# Nanobody designs against a YdcH family protein

The target was the YdcH family protein from Vitreoscilla massiliensis.

Target sequence: MMQPYTKLLSHVLNVEFPELADTFAKMAQENGHFAKLMEEYSAIDQQITDDEEDVKILEDDELARLKHQRAAIKDELYQAAKAAHDAA

Starting nanobody, numbered sequentially along the chain: QVQLQESGGGLVQPGGSLRLSCTASESIFSLSIMGWYRQISGKERELVARISARGVLTDYSDSVKGRFTITRDNTKNTVYLQMNSLKRGDTAVYYCNAEKYALYGNEQIWGQGTQVTVSS

Predicted complex (target, then binder):
């Protein structure tokens, strides 16, 4: 068994954007702001996942807000990694 | 040469408010972490507030938390700093900053600065 959420999040991004897998890994280690975004993504995704698995019940508007925030962070992670990859 | 344009500085009394604005080209702004730094006379430039490219993360220095608010309008390529409850110690040149993502840290682009003076 791998580490719980941190490893799973990296895998999800790498599966969705395989061409950026090395860039995600490098930036997570070397770019502090990028790493902070990844931590925030993981925390929000955990809250949403817990609600979907009936571990924690969220209000409808709070769930919608979290899903919107998750999408915005994922877009920023993708665009940041793509920009760094294309410049390299 | 000037890639970031600050405005909104001026003279204000203690307890007053100012709103700073900084506009950049779309190519600089659209995927940059935007921020405000300040240089108090005789001191080194320090972070005041920073906002991620999609606006989802903000970061404030302890000295301004609860008094200053950073926002961005990506349709106008403009970042704002709302400064409330201003104190004499907030007197400084305020610089707009854009951080472009890179593998080993971010490239920084600086504005020319705008003076904020808090004085009775």
């Amino acid at each position: 068994m791998m580490q719980p959420y941190t490893k799973l999040l990296s895998h999800v991004l790498n599966v969705e954007f395989p061409e950026l897998a090395d860039t995600f890994a490098k930036m997570a280690q070397e770019n502090g702001h990028f790493a902070k975004l990844m931590e925030e993504y993981s925390a929000i995704d955990q809250q949403i996942t817990d609600d979907e698995e009936d571990v924690k019940i969220l209000e409808d508007d709070e769930l919608a807000r979290l899903k919107h925030q998750r999408a915005a962070i994922k877009d920023e992670l993708y665009q940041a990694a793509k920009a760094a990859h294309d410049a390299a | 040469q000037v890639q970031l344009q600050e405005s909104g500085g001026g003279l204000v009394q203690p307890g007053g408010s100012l709103r700073l604005s900084c506009t950049a080209s779309e190519s600089i702004f659209s995927l940059s972490i935007m921020g405000w730094y300040r240089q108090i006379s005789g001191k080194e430039r320090e972070l005041v507030a920073r906002i991620s490219a999609r606006g989802v993360l903000t970061d404030y220095s302890d000295s301004v938390k609860g008094r200053f608010t950073i926002t961005r309008d990506n349709t106008k390529n403009t970042v704002y700093l709302q400064m409330n409850s201003l104190k004499r110690g907030d007197t400084a040149v305020y610089y707009c900053n854009a951080e472009k993502y890179a593998l080993y840290g971010n490239e920084q682009i600086w504005g020319q600065g705008t003076q904020v003076t808090v004085s009775s």

All structures and binding changes described here were computed, not measured.

## 1. N106T

Predicted binding verdict, N106T in the binder: greatly worsened. In CDR3, N106 had formed a hydrogen bond with target N31, and with threonine there the complex could not be modelled reliably. The shorter, branched side chain probably could not reproduce the amide's bond. The starting nanobody remained the working design.

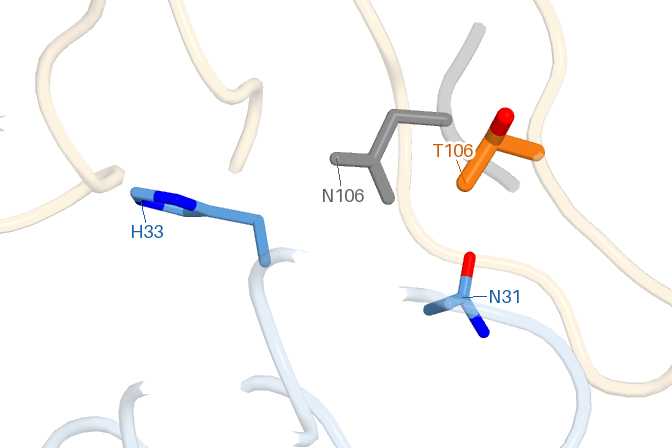
N106T beside target N31 and H33, with the old side chain gray, the new one orange and target residues blue. Here and below, any dashes link polar atoms that lie close in one sampled model; some don't hold up in repeat predictions, and the text doesn't count them.

## 2. L31G/R54Y/L103D

The computed outcome of L31G/R54Y/L103D for target engagement was a large loss. Binder L31 had rested against target Q79, R54 had formed a salt bridge with target D75, and L103 had lain against target K26, M27 and A84. No dependable binding arrangement emerged. Losing the leucines' nonpolar surface was a plausible cause, although no replacement could be singled out.

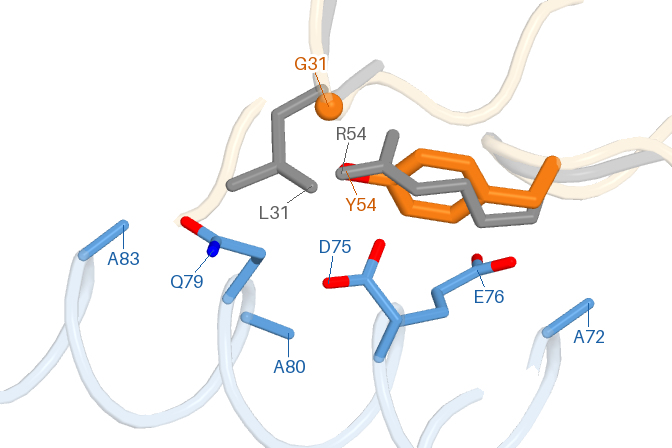
R54Y and L31G laid onto the earlier pose, near target A72, D75, E76 and Q79.

## 3. L57I/Y101I/L103A

L57I/Y101I/L103A was predicted to impair binding severely. In CDR2, L57 had touched target K36, L37 and E40. In CDR3, Y101 had sat among target M27, H33 and A80 while hydrogen bonding to E76. The variant could not be placed with certainty, perhaps because removing that ring and shortening binder L103 left too little surface against the target helices.

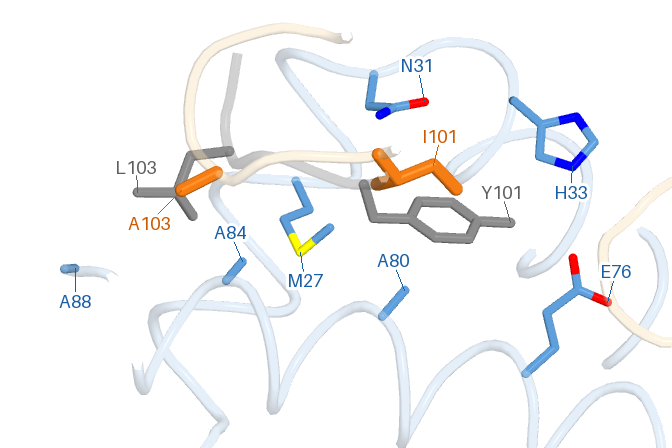
Y101I and L103A with target M27, H33, E76, A80 and A84.

## 4. R54A

Effect on affinity, R54A: little or none expected. Alanine at this CDR2 position gave up the salt bridge to target D75 but kept the contact with A72 and the backbone hydrogen bond to E76. This suggested that the charge pair contributed little overall. The replacement was not carried forward.

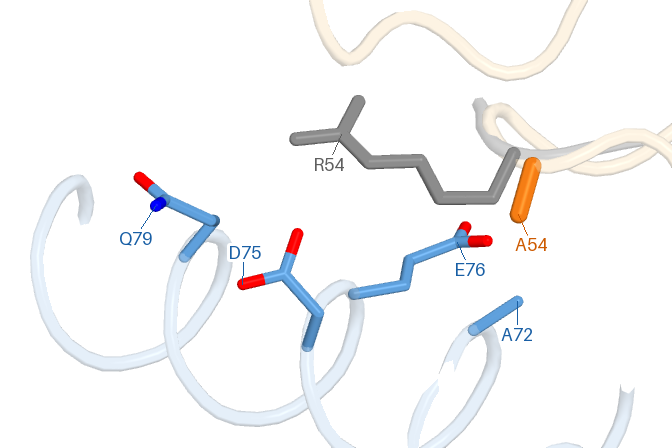
R54A beside target A72, D75, E76 and Q79.

## 5. I33V/Y101E/N106D

Incorporating I33V/Y101E/N106D sharply reduced predicted affinity. The replacements shortened the side chain touching target H33, put an acid where tyrosine had bonded to target E76, and exchanged the amide bonded to target N31 for another acid. No credible complex was obtained. Repulsion between binder E101 and target E76 may have contributed, but its effect was not isolated.

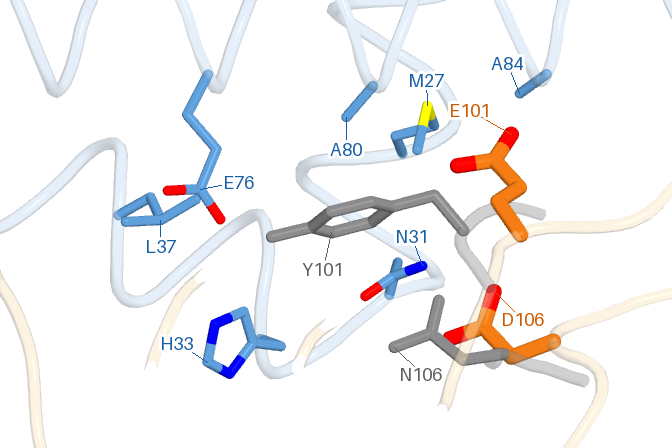
Y101E and N106D laid onto the earlier pose, near target N31, H33 and E76.

## 6. I33L

Modelled binding verdict, I33L in the binder: worsened. Leucine in CDR1 met target H33, as isoleucine had. Elsewhere, binder Y101 gained contact with target F34, while binder R54 and L103 lost target A72 and A84, respectively. Moving the side chain's branch point may have disturbed the fit of the other loops.

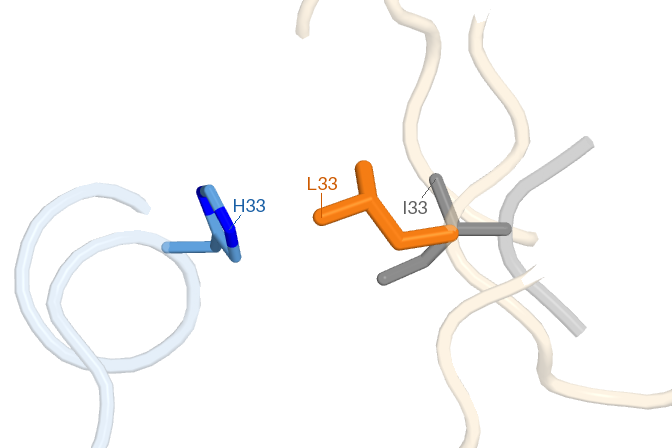
I33L next to target H33.

## 7. Y101F

The predicted outcome of Y101F for engagement of the target was a large loss. Phenylalanine preserved the ring but lacked the hydroxyl available for hydrogen bonding to target E76, and the binder no longer settled into a reliable position. An aromatic ring alone therefore seemed insufficient, with the hydroxyl probably helping to anchor CDR3.

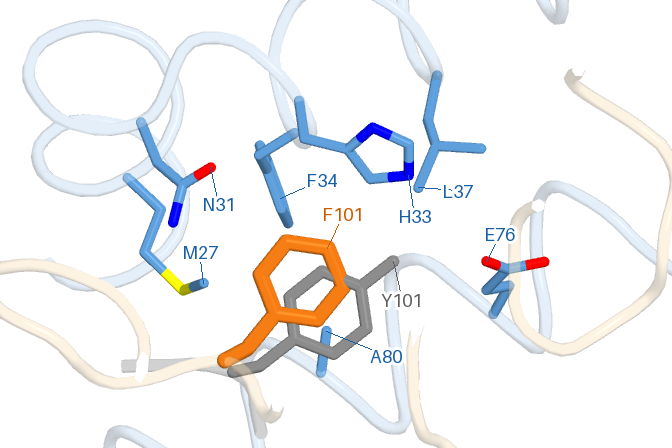
Y101F among target M27, H33, F34, E76 and A80.

## 8. A53L/A102G/Y104D

A53L/A102G/Y104D improved binding in the prediction and became the working design. Binder L53 kept alanine's backbone hydrogen bond to target E76 and reached further along the helix to Q79 and A80. G102 preserved the backbone bond to target N31. D104 only grazed target E30 and N31, whereas tyrosine had leaned on K26 and E30.

The surrounding contacts also changed: binder L31 moved from target Q79 to A83, R54 moved from target A72 to Q79, L57 gained target A72, and S52 lost its hydrogen bond to target E76. The added nonpolar surface at position 53 offered one explanation, but the gain could be assigned only to the combination.

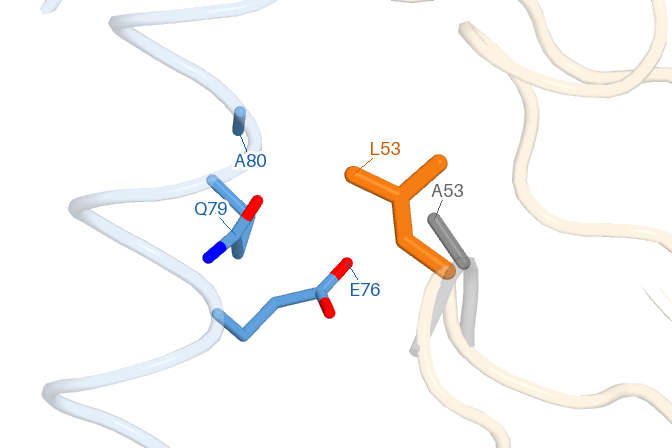
A53L with target E76, Q79 and A80, the old binder laid onto the new pose.

## 9. V56S

Expected effect on affinity, V56S: detrimental. In the working design, V56 of CDR2 lay against target A72. Serine instead formed a hydrogen bond with target E76, and binder Y101 lost its packing against that glutamate. The new bond apparently did not repay the lost contacts, as can happen when polar groups must shed water to pair.

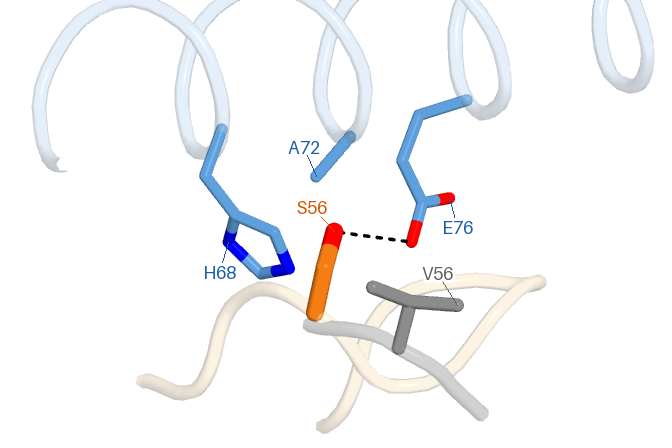
V56S near target H68, A72 and E76.

## 10. R54F/Y101F/N106T

Incorporating R54F/Y101F/N106T greatly lowered computed affinity. The original side chains had supplied a salt bridge to target D75 and hydrogen bonds to target H33, E76 and N31. The variant yielded no trustworthy complex, consistent with Y101F and N106T each having had that effect alone in the starting nanobody.

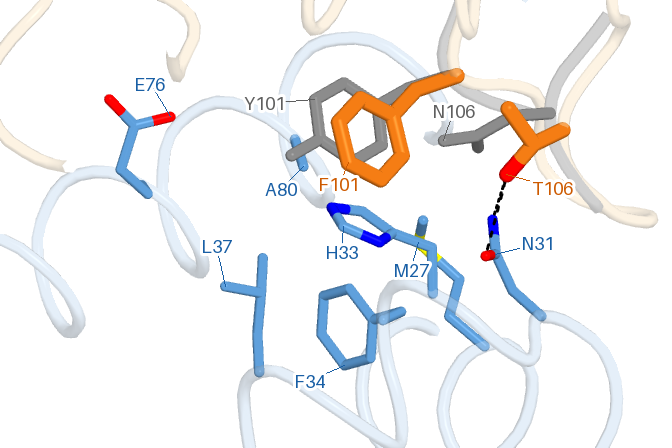
Y101F and N106T with target N31, H33, E76 and A80.

## 11. D104H

Predicted binding verdict, D104H in the binder: about steady. Histidine formed a hydrogen bond with target E30, which aspartate had only brushed. A bond at this loosely engaged position may have been worth little more than contact with water. The working design kept D104.

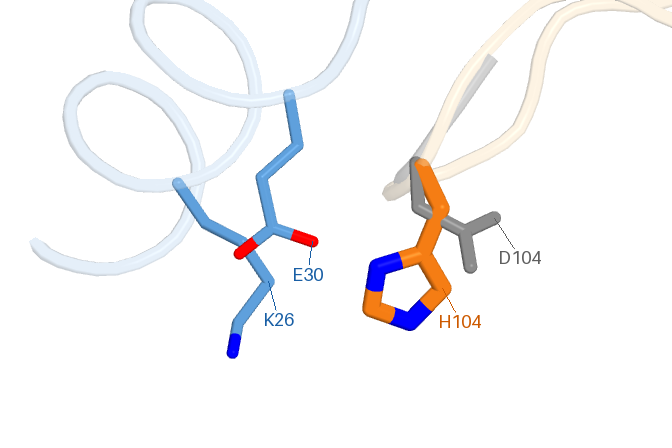
D104H beside target K26 and E30.

## 12. L53Y

The modelled outcome of L53Y for target engagement was a loss. Tyrosine retained the backbone bond and packing with target E76 but lost leucine's contacts with Q79 and A80. Binder L31 slipped from target A83 back to Q79, and V56 left target A72. The rigid ring seemed to fit along this helix less well than leucine.

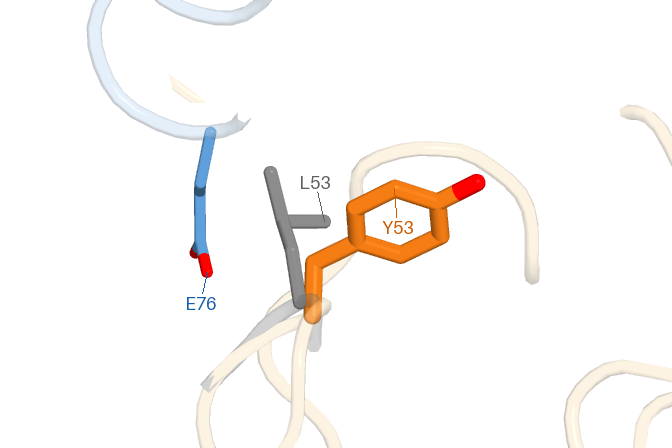
L53Y with target E76, the old binder laid onto the new pose.

## 13. R54A

R54A was predicted to improve binding this time, and it joined the working design. The salt bridge to target D75 and arginine's contact with Q79 disappeared, while A54 gained a backbone hydrogen bond to target E76. Packing against E76 passed from binder L53 to S52.

In design 4, arginine had already possessed that backbone bond, so alanine had nothing to restore. Here the smaller residue may have let CDR2 recover it, which would explain why the same replacement had different effects in different backgrounds.

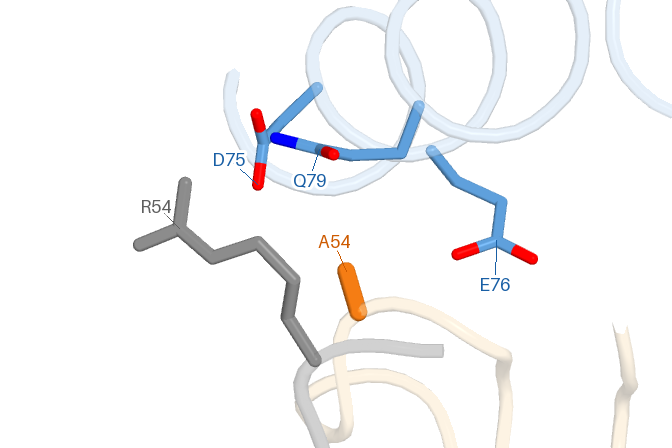
R54A with target D75, E76 and Q79.

## 14. L53G/A54F/D104R

Computed effect on affinity, L53G/A54F/D104R: strongly detrimental. Glycine kept the backbone bond to target E76 but lost Q79, while phenylalanine spread over target D75, E76 and Q79. Binder R104 touched target E30 but brought positive charge near K26, and binder R50 likewise approached target K36. Binder L31 lost target A83 and A87. Both repulsion and altered packing could have contributed.

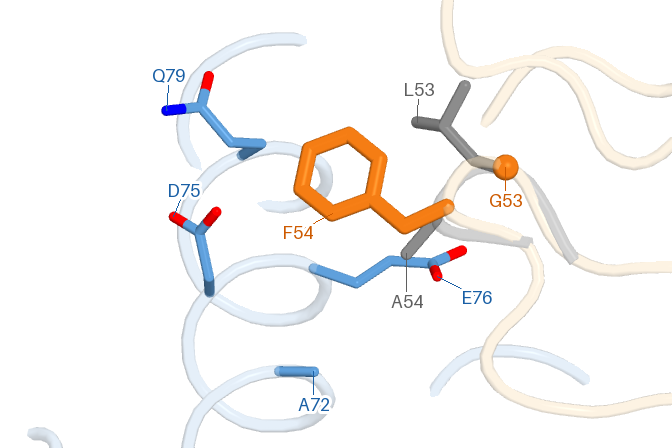
A54F and L53G near target D75, E76 and Q79, the old binder laid onto the new pose.

## 15. L53N

Incorporating L53N cut predicted affinity steeply. Asparagine maintained the backbone bond to target E76 but lay against that residue instead of Q79. Again, binder L31 withdrew from target A83 and A87, and binder R50 came near the like charge of target K36. Seeing these changes after a single replacement suggested that leucine helped position the binder beyond its own contacts.

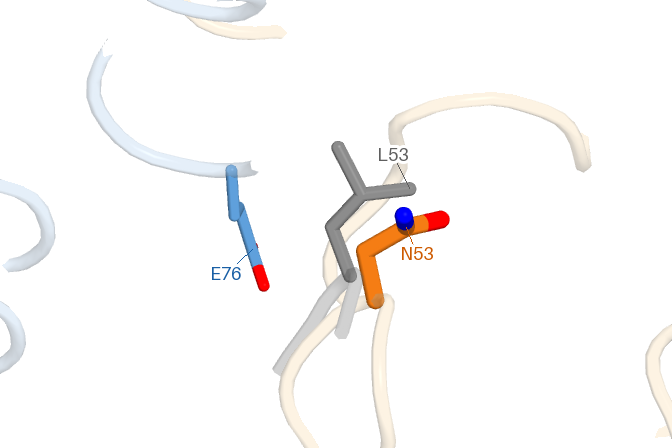
L53N with target E76, the old binder laid onto the new pose.

## 16. L103S

Computed binding verdict, L103S in the binder: much worsened. Leucine had nestled against target K26, M27 and A84. With serine, the binder shifted, and residue 103 made a backbone bond to target K26 and touched A84, A87 and A88. Binder L53 lost target Q79, and L31 lost target A87. A small polar residue apparently could not replace leucine against the methionine and the lysine's hydrocarbon stem.

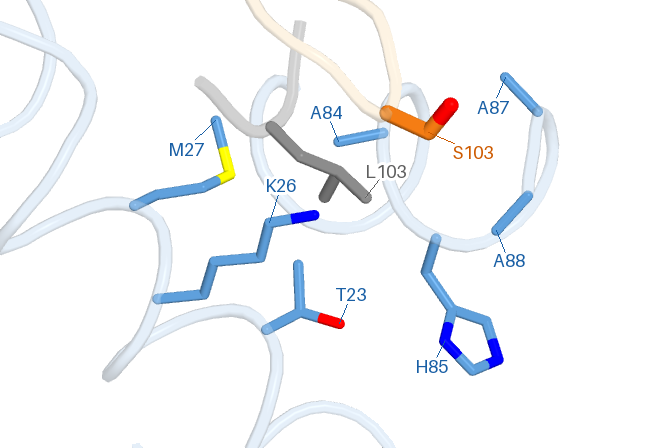
L103S among target K26, M27, A84, A87 and A88.

## 17. S30R/I33V/D104Y

S30R/I33V/D104Y was expected to impair binding. In CDR1, S30 had skimmed target A83, whereas arginine found no lasting partner. V33 scarcely reached target H33, and binder L31 lost target A87. Y104 recovered its original contacts with target K26 and E30. Looser CDR1 packing may have mattered most, though the replacements were not separated.

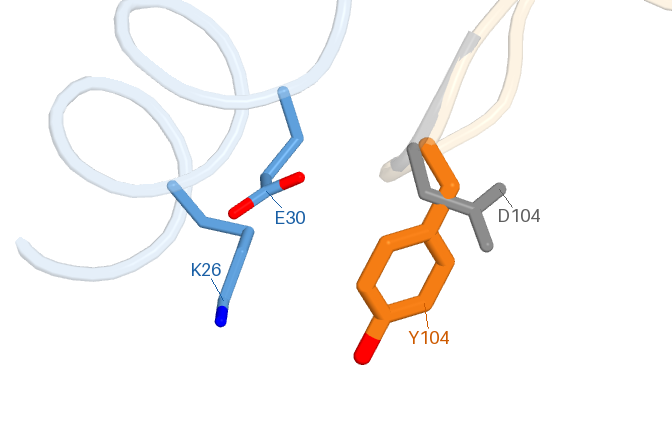
D104Y beside target K26 and E30.

## 18. Q108N

The predicted outcome of Q108N for target engagement was essentially no change. Neither glutamine nor asparagine at this CDR3 position made persistent contact with the target, so shortening the side chain probably left the interface undisturbed. The working design kept Q108.

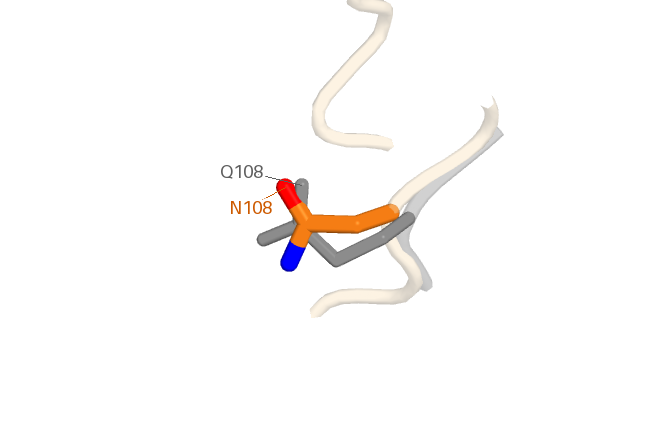
Q108N, with no target residue close enough to be drawn.

## 19. V56A

V56A made little difference to modelled binding. Alanine still touched target A72, while binder A54 gained target Q79 and L103 gained target A88. Together with the earlier serine result, this suggested that a small nonpolar side chain sufficed here. The replacement was not carried forward.

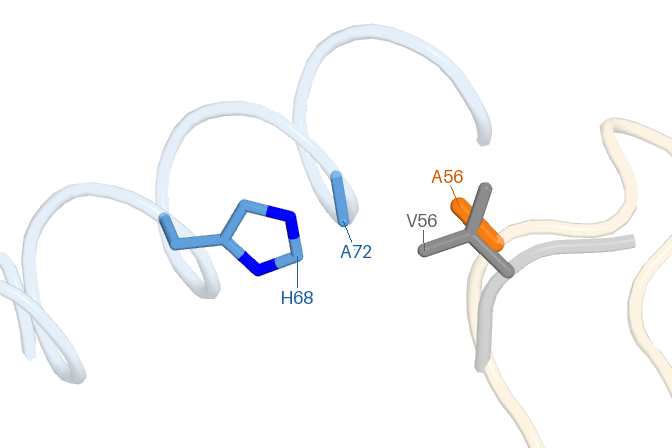
V56A near target H68 and A72.

## Final design and the target's preferences

The best design was design 13, carrying A53L/R54A/A102G/Y104D. It was predicted to bind far better than the starting nanobody, and its interface was modelled with confidence.

Final sequence: QVQLQESGGGLVQPGGSLRLSCTASESIFSLSIMGWYRQISGKERELVARISLAGVLTDYSDSVKGRFTITRDNTKNTVYLQMNSLKRGDTAVYYCNAEKYGLDGNEQIWGQGTQVTVSS

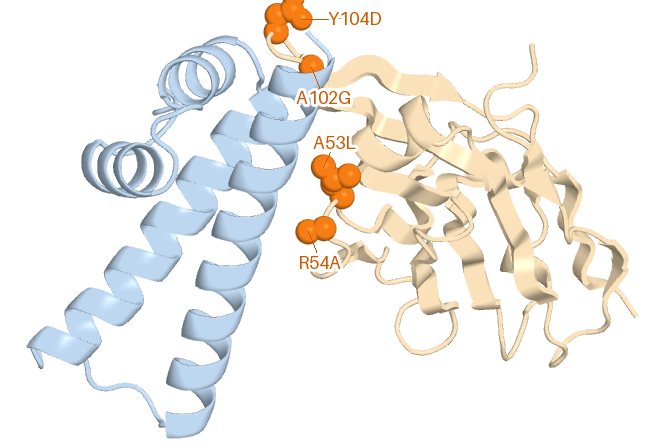
The final complex, with the target pale blue, the binder pale orange and side chains that differ from the start as orange spheres.

In CDR3, the predictions favored tyrosine at 101, hydrogen bonded to target H33 and E76, leucine at 103 against target K26, M27 and A84, and asparagine at 106 bonded to target N31. The backbone of binder G102 also held N31.

In CDR2, they favored leucine at 53 against target Q79 and alanine beside it at 54, both offering backbone bonds to target E76. Valine or alanine suited position 56, while binder L57 covered target A72, I73 and E76. In CDR1, isoleucine was preferred at 33 against target H33, and L31 reached target A83 and A87. Positions 31, 57 and 102 were never varied alone, so their needs remained less certain.

The predictions argued against removing the hydroxyl at 101, substituting threonine at 106, placing tyrosine at 53, or introducing small polar side chains at 53, 56 or 103. Neither a salt bridge to target D75 nor a hydrogen bond to target E30 brought an evident benefit. Overall, they favored well-fitted nonpolar side chains around the hydrogen bonds to target N31 and E76.